The binder covers a surface of a bacterial DUF433 domain-containing protein where loops carrying leucine, valine, proline and phenylalanine lie beside a helix that exposes tyrosine, alanine and charged side chains.

The target sequence, which may be one domain of the protein, is: MKREQVINRDPEILGGTPVFDGTRVPVQTLIDYLKAGESVDDFLDGFPSVSREQAEAFLQLALNSALAEGDARTA

The starting design, a minibinder of 71 residues, is: NSYYEAERILRKIHKLQRKAIEEPGVDAEEARRRIAEAREEVEGIEDPEDKRKARRALANAEWVYELREAQ

Backbone model:
């Protein structure tokens, strides 16, 4: 579940916006769906190129990154 | 009207967003027109929670079109 296996940045894809690896779909779009009150299932239905595993791995990475930043600051 | 419900409007917005993500050529004038049309429908939603959800979805679609224009 490394970032390089979930997230890709390619200058030719939406100006380098982080996307789910192997797709053109911004990882921000999943976050935006959730913030709008829509589900992960709604997101996957709209973007079938993204797998459930990718979406779930991204959410876990985001949590892990937030926790690691806090740990690094206190440690 | 009788079938202007939040879910139909939300699906239209999702389609606009998907086009902005997947289609290589986006006419900025057409995109602006379609966004304006969707906004009018969103502002016609009566239920406050449904309207808020649709407003956020529309803003998310607009963000993708802004990324395309900035390239």
């Amino acid at each position: 579940m490394k970032r390089e296996q979930v997230i890709n940045r390619d200058p030719e894809i939406l100006g380098g916006t982080p996307v789910f690896d192997g797709t053109r779909v911004p990882v921000q779009t999943l976050i935006d769906y959730l913030k709008a009150g829509e589900s992960v299932d709604d997101f996957l239905d709209g973007f079938p190129s993204v797998s459930r595993e990718q979406a779930e791995a991204f959410l876990q990475l985001a949590l892990n990154s937030a926790l690691a930043e806090g740990d690094a600051r206190t440690a | 009207n009788s079938y202007y419900e939040a879910e139909r409007i939300l699906r239209k917005i999702h389609k606009l967003q998907r086009k902005a993500i997947e289609e290589p050529g986006v006419d900025a004038e057409e995109a602006r027109r379609r966004i304006a049309e969707a906004r009018e429908e969103v502002e016609g939603i009566e239920d406050p929670e449904d309207k808020r959800k649709a407003r956020r979805a529309l803003a998310n679609a607009e963000w993708v079109y802004e990324l395309r224009e900035a390239q």

All structures and effects on binding reported here come from computation rather than experiment. The binder meets the target with helices 1 and 3. Each trial applies one or more swaps to the running best, initially the starting design. Residues belong to the binder unless assigned to the target.

Trial 1 makes p.Trp63Arg in helix 3, where the tryptophan rests against target Thr17, Pro26 and Gln28. The swap appears detrimental to predicted binding and is dropped. The variant cannot be placed reliably on the target. A broad aromatic ring probably covers the proline and its neighbors better than a flexible, charged chain.

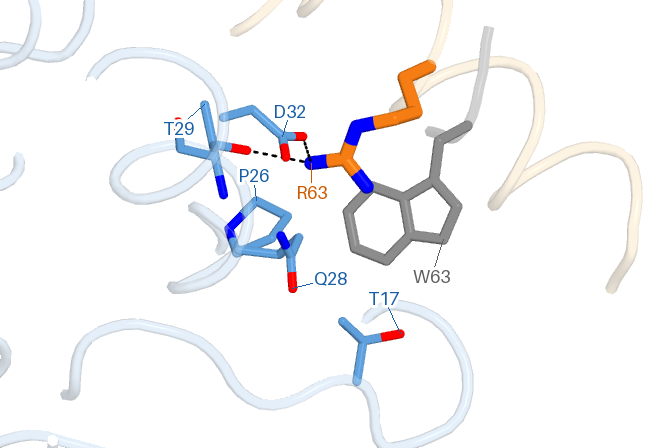
The p.Trp63Arg site with target Thr17, Pro26 and Gln28, with the old side chain gray, the new one orange and target residues blue, as in all close-ups. Dashes in these pictures mark polar contacts in a single prediction; the text follows the consensus of the predictions, so the two can differ.

Trial 2 combines p.Leu10His in helix 1 with p.Lys53Leu, p.Ala57His and p.Asn60Tyr in helix 3. Leu10 grazes target Glu38, Lys53 lies against it, Ala57 has no stable partner, and Asn60 hydrogen-bonds to the backbone of target Asp32. In the modelled complex, the variant binds less favorably than the running best. Its position is uncertain. Larger rings at 57 and 60 might crowd the target helix, but no swap is tested alone.

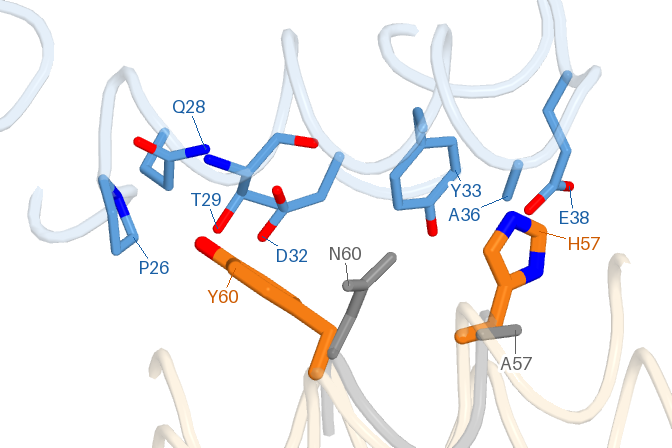
The p.Asn60Tyr and p.Ala57His sites, overlaid on the earlier pose, with target Thr29, Asp32 and Tyr33.

Trial 3 applies p.Gln17Phe in helix 1 and p.Lys53Gln, p.Arg56Gln and p.Leu67Arg in helix 3. Gln17 skims target Thr29, Tyr33 and Phe47, Lys53 meets target Glu38, and Leu67 covers target Thr17. Arg56 touches target Ala36 and hydrogen-bonds to the backbone of target Lys35. The model indicates that the set weakens the interface. No dependable arrangement emerges, although placing a charge at the nonpolar position 67 is one plausible cost.

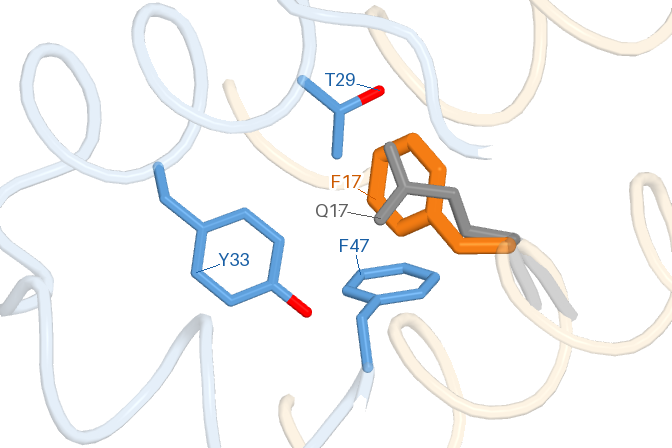
The p.Gln17Phe site, overlaid on the earlier pose, with target Thr29, Tyr33 and Phe47.

Trial 4 makes p.Arg56Ile alone, replacing the arginine that reaches target Lys35 and Ala36. Introducing it improves predicted binding, and the variant becomes the running best. Ile56 sits against target Asp32 and Lys35, and other contacts adjust. Lys53 shifts from target Glu38 to target Ala36, His14 touches target Glu38 instead of hydrogen-bonding to it, and Asn60 trades its bond to the target Asp32 backbone for one to target Thr29. A compact hydrophobic side chain may suit this helix surface better than a mobile arginine, even at the price of a hydrogen bond.

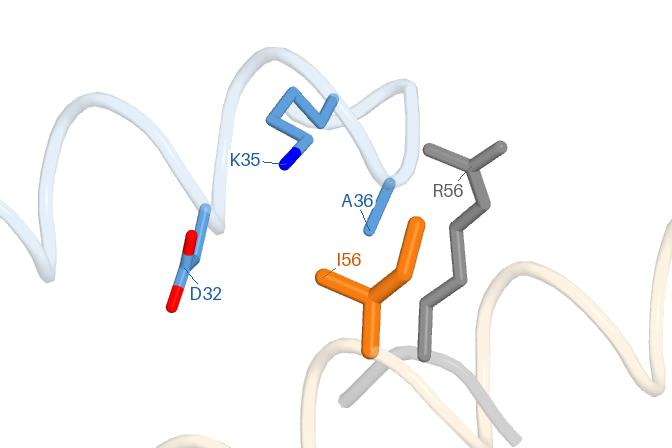
The p.Arg56Ile site with target Asp32, Lys35 and Ala36.

Trial 5 brings together p.His14Asn, p.Arg18Tyr, p.Asn60His and p.Gln71Arg. In helix 1, His14 contacts target Tyr33 and Glu38, and Arg18 lies over target Gly46 and Phe47. Asn60 hydrogen-bonds to target Thr29 and Asp32, and the terminal Gln71 to the backbone of target Pro11. Against the running best, the variant loses heavily on predicted affinity. It has no well-defined binding mode, possibly because contacts on both helices are disturbed at once.

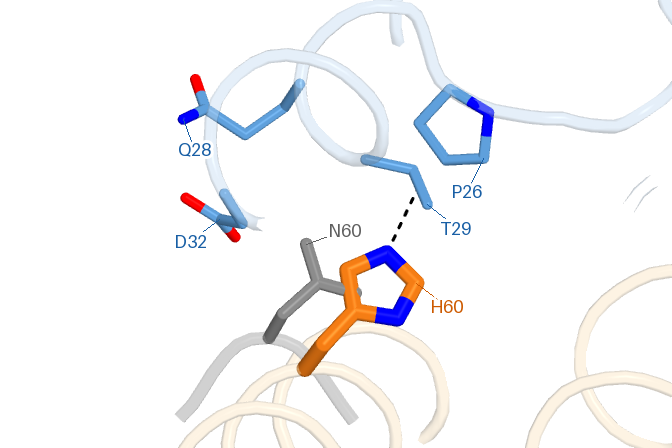
The p.Asn60His site with target Gln28, Thr29 and Asp32.

Trial 6 makes p.Leu67Tyr near the end of helix 3, where leucine covers target Thr17. Given this swap, the variant is expected to fall far short of the running best in binding. Its contacts cannot be assigned with confidence. The site likely accommodates a moderate aliphatic side chain more readily than a long, rigid ring with a polar tip.

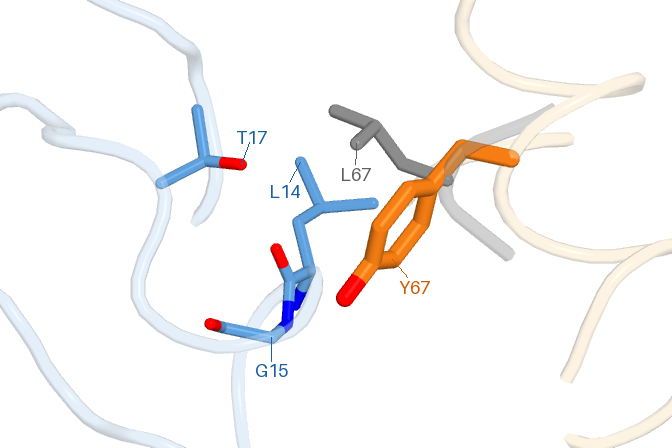
The p.Leu67Tyr site with target Leu14, Gly15 and Thr17.

Trial 7 joins p.Gln17Met, p.Arg18Asp and p.Glu22Lys in helix 1 with p.Leu67Tyr. Gln17 brushes target Thr29 and Tyr33, and Glu22 brushes target Phe47 and Ser49. Arg18 covers target Gly46 and Phe47, and Leu67 meets target Thr17. The combination appears strongly detrimental to predicted binding, and no reliable complex results. Tyr67 could suffice to explain this, and a short aspartate at 18 probably cannot span the target phenylalanine.

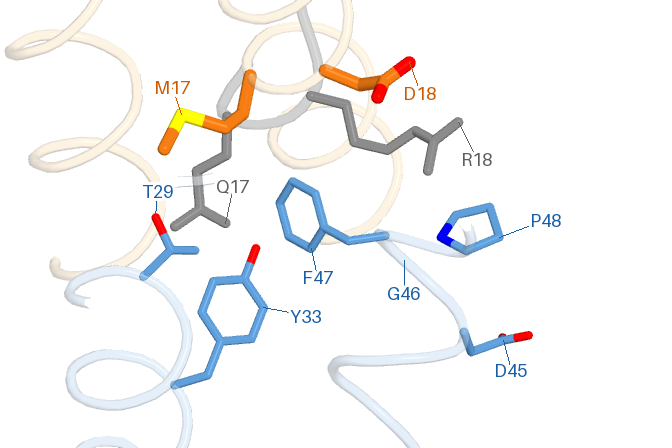
The p.Arg18Asp and p.Gln17Met sites with target Thr29, Tyr33, Gly46 and Phe47.

Trial 8 comprises p.His14Glu, p.Arg18Lys, p.Arg52Tyr and p.Ile56Val. His14 adjoins target Tyr33 and Glu38, and Arg18 adjoins target Gly46 and Phe47. In helix 3, Arg52 just reaches target Lys35, while Ile56 rests on target Asp32 and Lys35. In the modelled complex, the variant binds much less favorably than the running best. Its placement is unresolved, but repulsion between the new Glu14 and target Glu38 is a reasonable suspect.

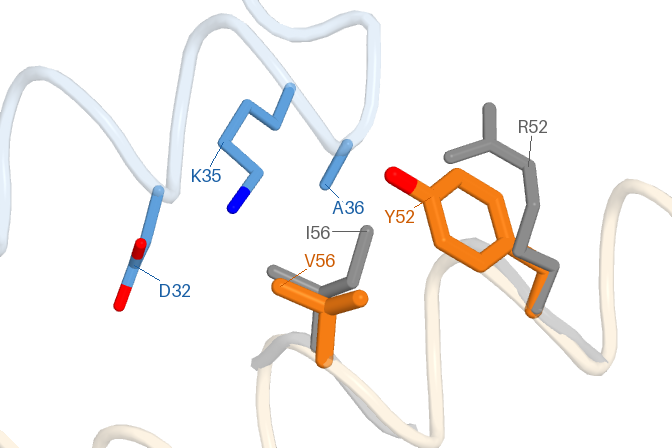
The p.Arg52Tyr and p.Ile56Val sites, overlaid on the earlier pose, with target Asp32, Lys35 and Ala36.

Trial 9 applies p.Arg18Ala, p.Glu22Ala, p.Lys53Leu and p.Asn60His. Arg18 and, marginally, Glu22 meet the surface around target Phe47. Lys53 touches target Ala36, and Asn60 bonds to target Thr29 and Asp32. According to the model, these swaps greatly weaken the interface. No trustworthy geometry remains. Lost coverage at 18 and added bulk at 60 may both contribute.

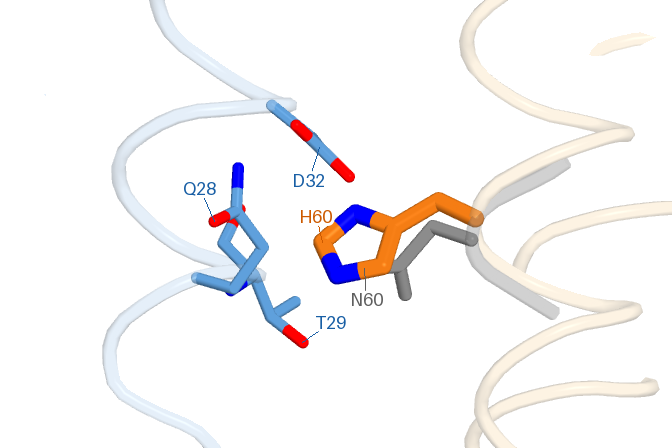
The p.Asn60His site, overlaid on the earlier pose, with target Gln28, Thr29 and Asp32.

Trial 10 combines p.His14Arg, p.Gln17Glu, p.Glu30Lys and p.Asn60Ala. His14 contacts target Tyr33 and Glu38, Gln17 skims target Thr29 and Tyr33, and Asn60 bonds to target Thr29 and Asp32. Glu30, in helix 2, has no stable target partner. Introducing the set yields a large improvement in predicted binding, and all four swaps join Ile56 in the running best.

Arg14 stays against target Tyr33, forms a salt bridge with target Glu38 and hydrogen-bonds to the backbone of target Asp32. Ala60 fits against target Asp32 without hydrogen bonds, while Glu17 remains peripheral and Lys30 stays off the interface. Leu10 now settles on target Glu38, and Ile56 exchanges target Asp32 for target Ala36. Charge pairing at 14 and a closer fit at 60 are the likeliest causes, though neither is isolated.

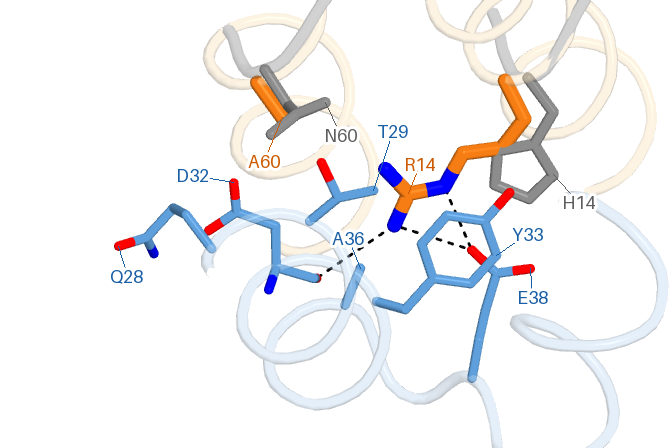
The p.His14Arg and p.Asn60Ala sites with target Thr29, Asp32, Tyr33 and Glu38.

Trial 11 makes p.Glu7Lys, p.Val42Ile, p.Lys53Arg and p.Ile56Asn. Glu7 in helix 1 and Val42 in helix 2 lack lasting target contacts. Lys53 touches target Ala36, and Ile56 covers target Lys35 and Ala36. Against the running best, the variant loses by a wide margin on computed affinity. Asn56 disengages, Arg53 only grazes target Ala36, and Gln71 leaves target Gly15, while positions 7 and 42 remain unengaged. The loss of hydrophobic packing at 56 is a likely cause.

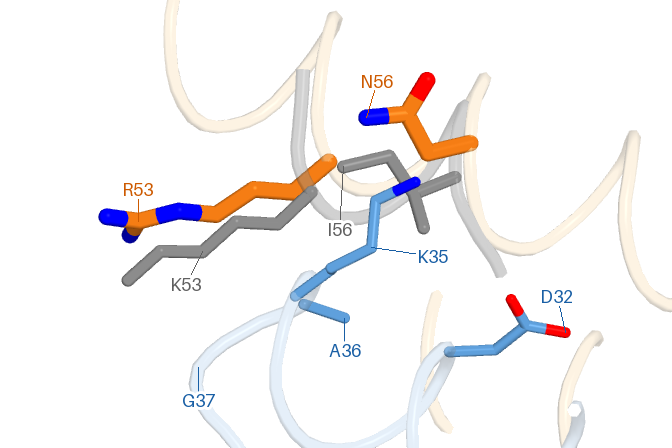
The p.Lys53Arg and p.Ile56Asn sites with target Lys35, Ala36 and Gly37.

Trial 12 combines p.Glu7Lys and p.Lys53Arg with p.Glu43Ala in helix 2 and p.Asp50Leu in helix 3. Of the old residues, only Lys53 consistently meets the target, at its Ala36. Given these swaps, the variant is expected to roughly equal the running best in binding, and it is not adopted. Arg53 lies along target Ala36 and Gly37, and the other new residues make no lasting contact. Lys7 and Arg53 thus seem tolerable, which adds to the suspicion on Asn56 in trial 11.

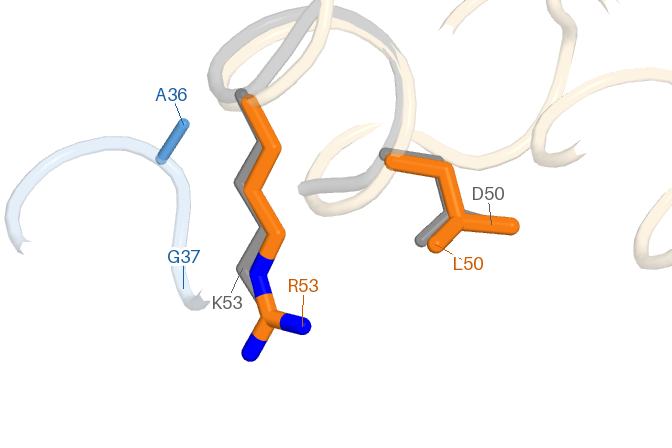
The p.Lys53Arg and p.Asp50Leu sites with target Ala36 and Gly37.

Trial 13 makes p.Lys53Thr alone, opposite target Ala36. The swap appears highly detrimental to predicted binding, and the binder's position becomes uncertain. A short, beta-branched threonine probably lacks the reach of lysine or arginine. It also removes their positive charge and is less suited to a helix.

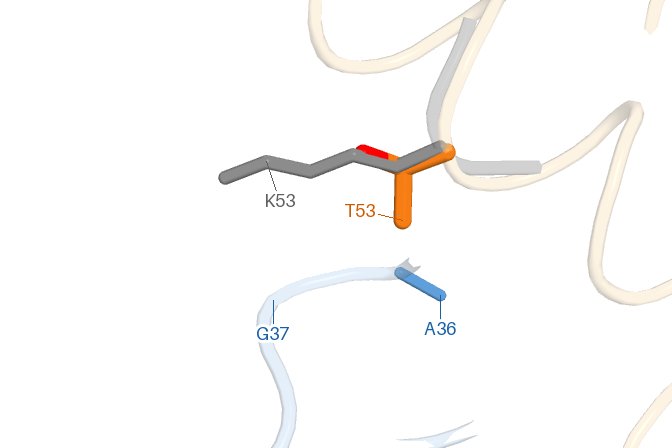
The p.Lys53Thr site, overlaid on the earlier pose, with target Ala36 and Gly37.

Trial 14 comprises p.Arg11Lys, p.Arg14Ala, p.Glu22Tyr and p.Arg52Ala. Arg11 in helix 1 has no regular target partner, whereas Arg14 engages target Asp32, Tyr33 and Glu38. Glu22 skims target Arg24, Val25, Phe47 and Ser49, and Arg52 skims target Lys35. In the modelled complex, the variant binds far less favorably than the running best. No clear binding mode is found. Alanine cannot reproduce the salt bridge or hydrogen bond of Arg14, which plausibly explains part of the decline.

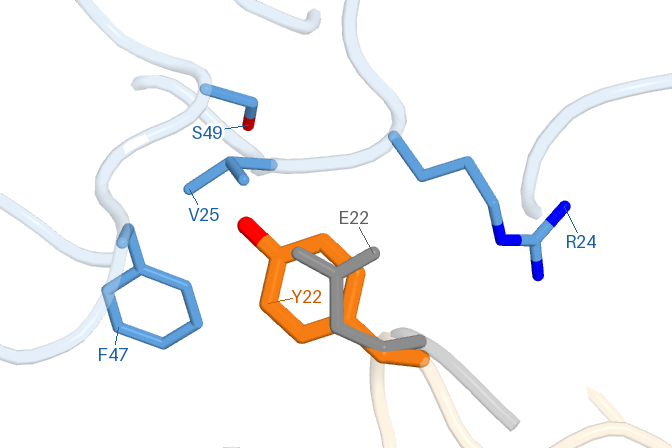
The p.Glu22Tyr site, overlaid on the earlier pose, with target Arg24, Val25, Phe47 and Ser49.

Trial 15 alters helix 1 with p.Leu10Ile, p.Arg14Phe, p.Arg18Gln and p.Glu22Leu. Leu10 touches target Glu38 and Arg14 pairs with its charge, while Arg18 covers target Gly46 and Phe47 with Glu22 at the margin. The model indicates a much weaker interface. Phe14 contacts target Tyr33, Ala36 and Glu38, and Gln18 and Leu22 both meet target Phe47, but Ile10 disengages and position 18 loses target Gly46. The added nonpolar contact apparently cannot offset these losses and the missing polar bonds of Arg14.

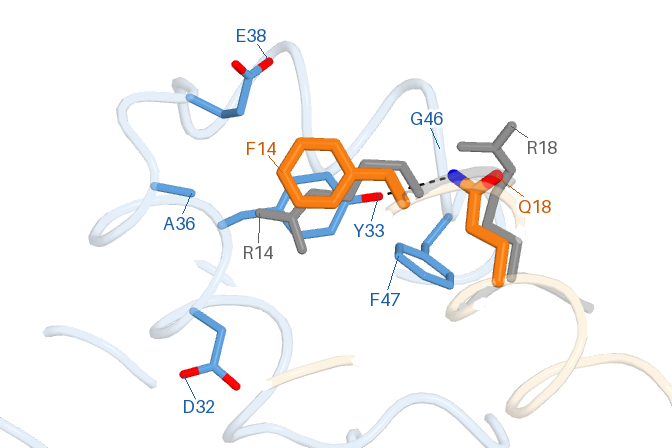
The p.Arg14Phe and p.Arg18Gln sites with target Tyr33, Glu38, Gly46 and Phe47.

Trial 16 applies p.Leu10Met, p.Glu17Asp, p.Arg18Pro and p.Glu22Arg. Leu10 rests on target Glu38, and Arg18 on target Gly46 and Phe47. Glu17 lightly touches target Thr29 and Tyr33, and Glu22 the loops around target Arg24 and Phe47. Introducing the set brings a steep decline in predicted binding, with no reliable placement. Proline likely distorts helix 1, and Arg22 may repel target Arg24.

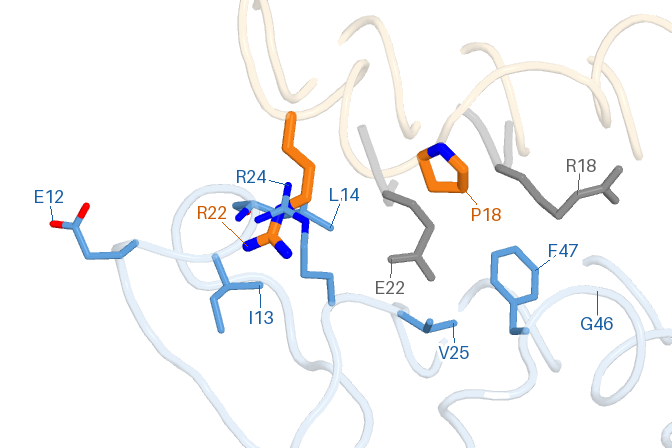
The p.Arg18Pro and p.Glu22Arg sites, overlaid on the earlier pose, with target Arg24, Gly46 and Phe47.

Trial 17 combines p.Glu22Tyr, p.Lys53Tyr, p.Arg68Asn and p.Gln71Met. Glu22 borders target Arg24 and Phe47, and Lys53 meets target Ala36. Arg68 in helix 3 lies against target Leu14, close to the like charge of target Arg24, and Gln71 touches target Leu14 and Gly15. Against the running best, the variant loses substantially on predicted affinity. Its contacts are too uncertain to identify a cause, and any relief of repulsion at 68 seems to be outweighed.

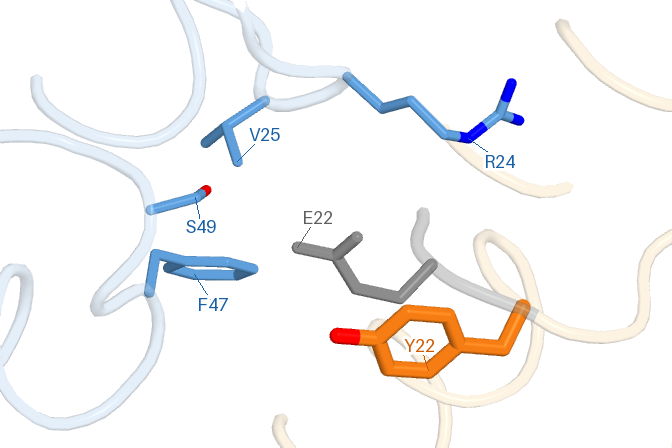
The p.Glu22Tyr site, overlaid on the earlier pose, with target Arg24, Val25, Phe47 and Ser49.

The best design overall comes from trial 10 and carries p.His14Arg, p.Gln17Glu, p.Glu30Lys, p.Arg56Ile and p.Asn60Ala. It is predicted to bind far better than the starting design, and its interface is modelled with confidence.

Its sequence is: NSYYEAERILRKIRKLERKAIEEPGVDAEKARRRIAEAREEVEGIEDPEDKRKARIALAAAEWVYELREAQ

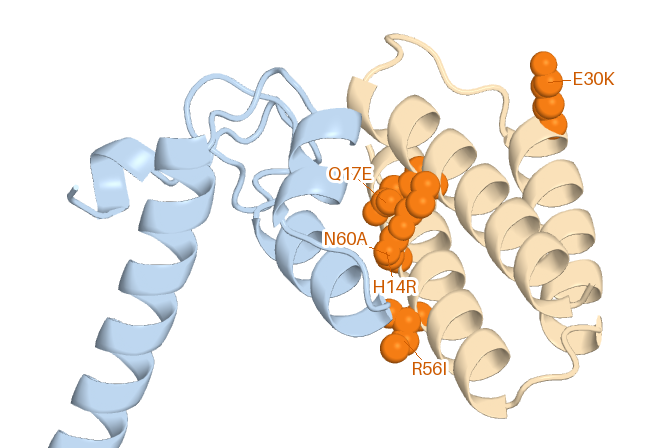
The whole final complex, with the target pale blue, the binder pale orange and side chains that differ from the start as orange spheres.

On helix 1, the predictions favor arginine at 14, whose length and positive charge suit target Tyr33, Glu38 and the Asp32 backbone, with Leu10 alongside. They also favor keeping Arg18 over target Gly46 and Phe47, although the evidence for these positions comes from combined swaps. Ile21, never varied, nestles among target Arg24, Val25, Pro26 and Phe47 and makes a backbone hydrogen bond to that arginine.

On helix 3, they favor a long, positively charged side chain at 53 and a hydrophobic isoleucine at 56, both by target Ala36, and probably a small residue at 60 against target Asp32. Aromatic Trp63 and aliphatic Leu67 cover the patch around target Thr17, while Arg68 and Gln71 extend the interface to target Leu14. Single swaps argue against threonine at 53, arginine at 63 and tyrosine at 67. Combined swaps argue more tentatively against an acidic or nonpolar residue at 14, a short polar one at 56, rings at 60 and proline within helix 1.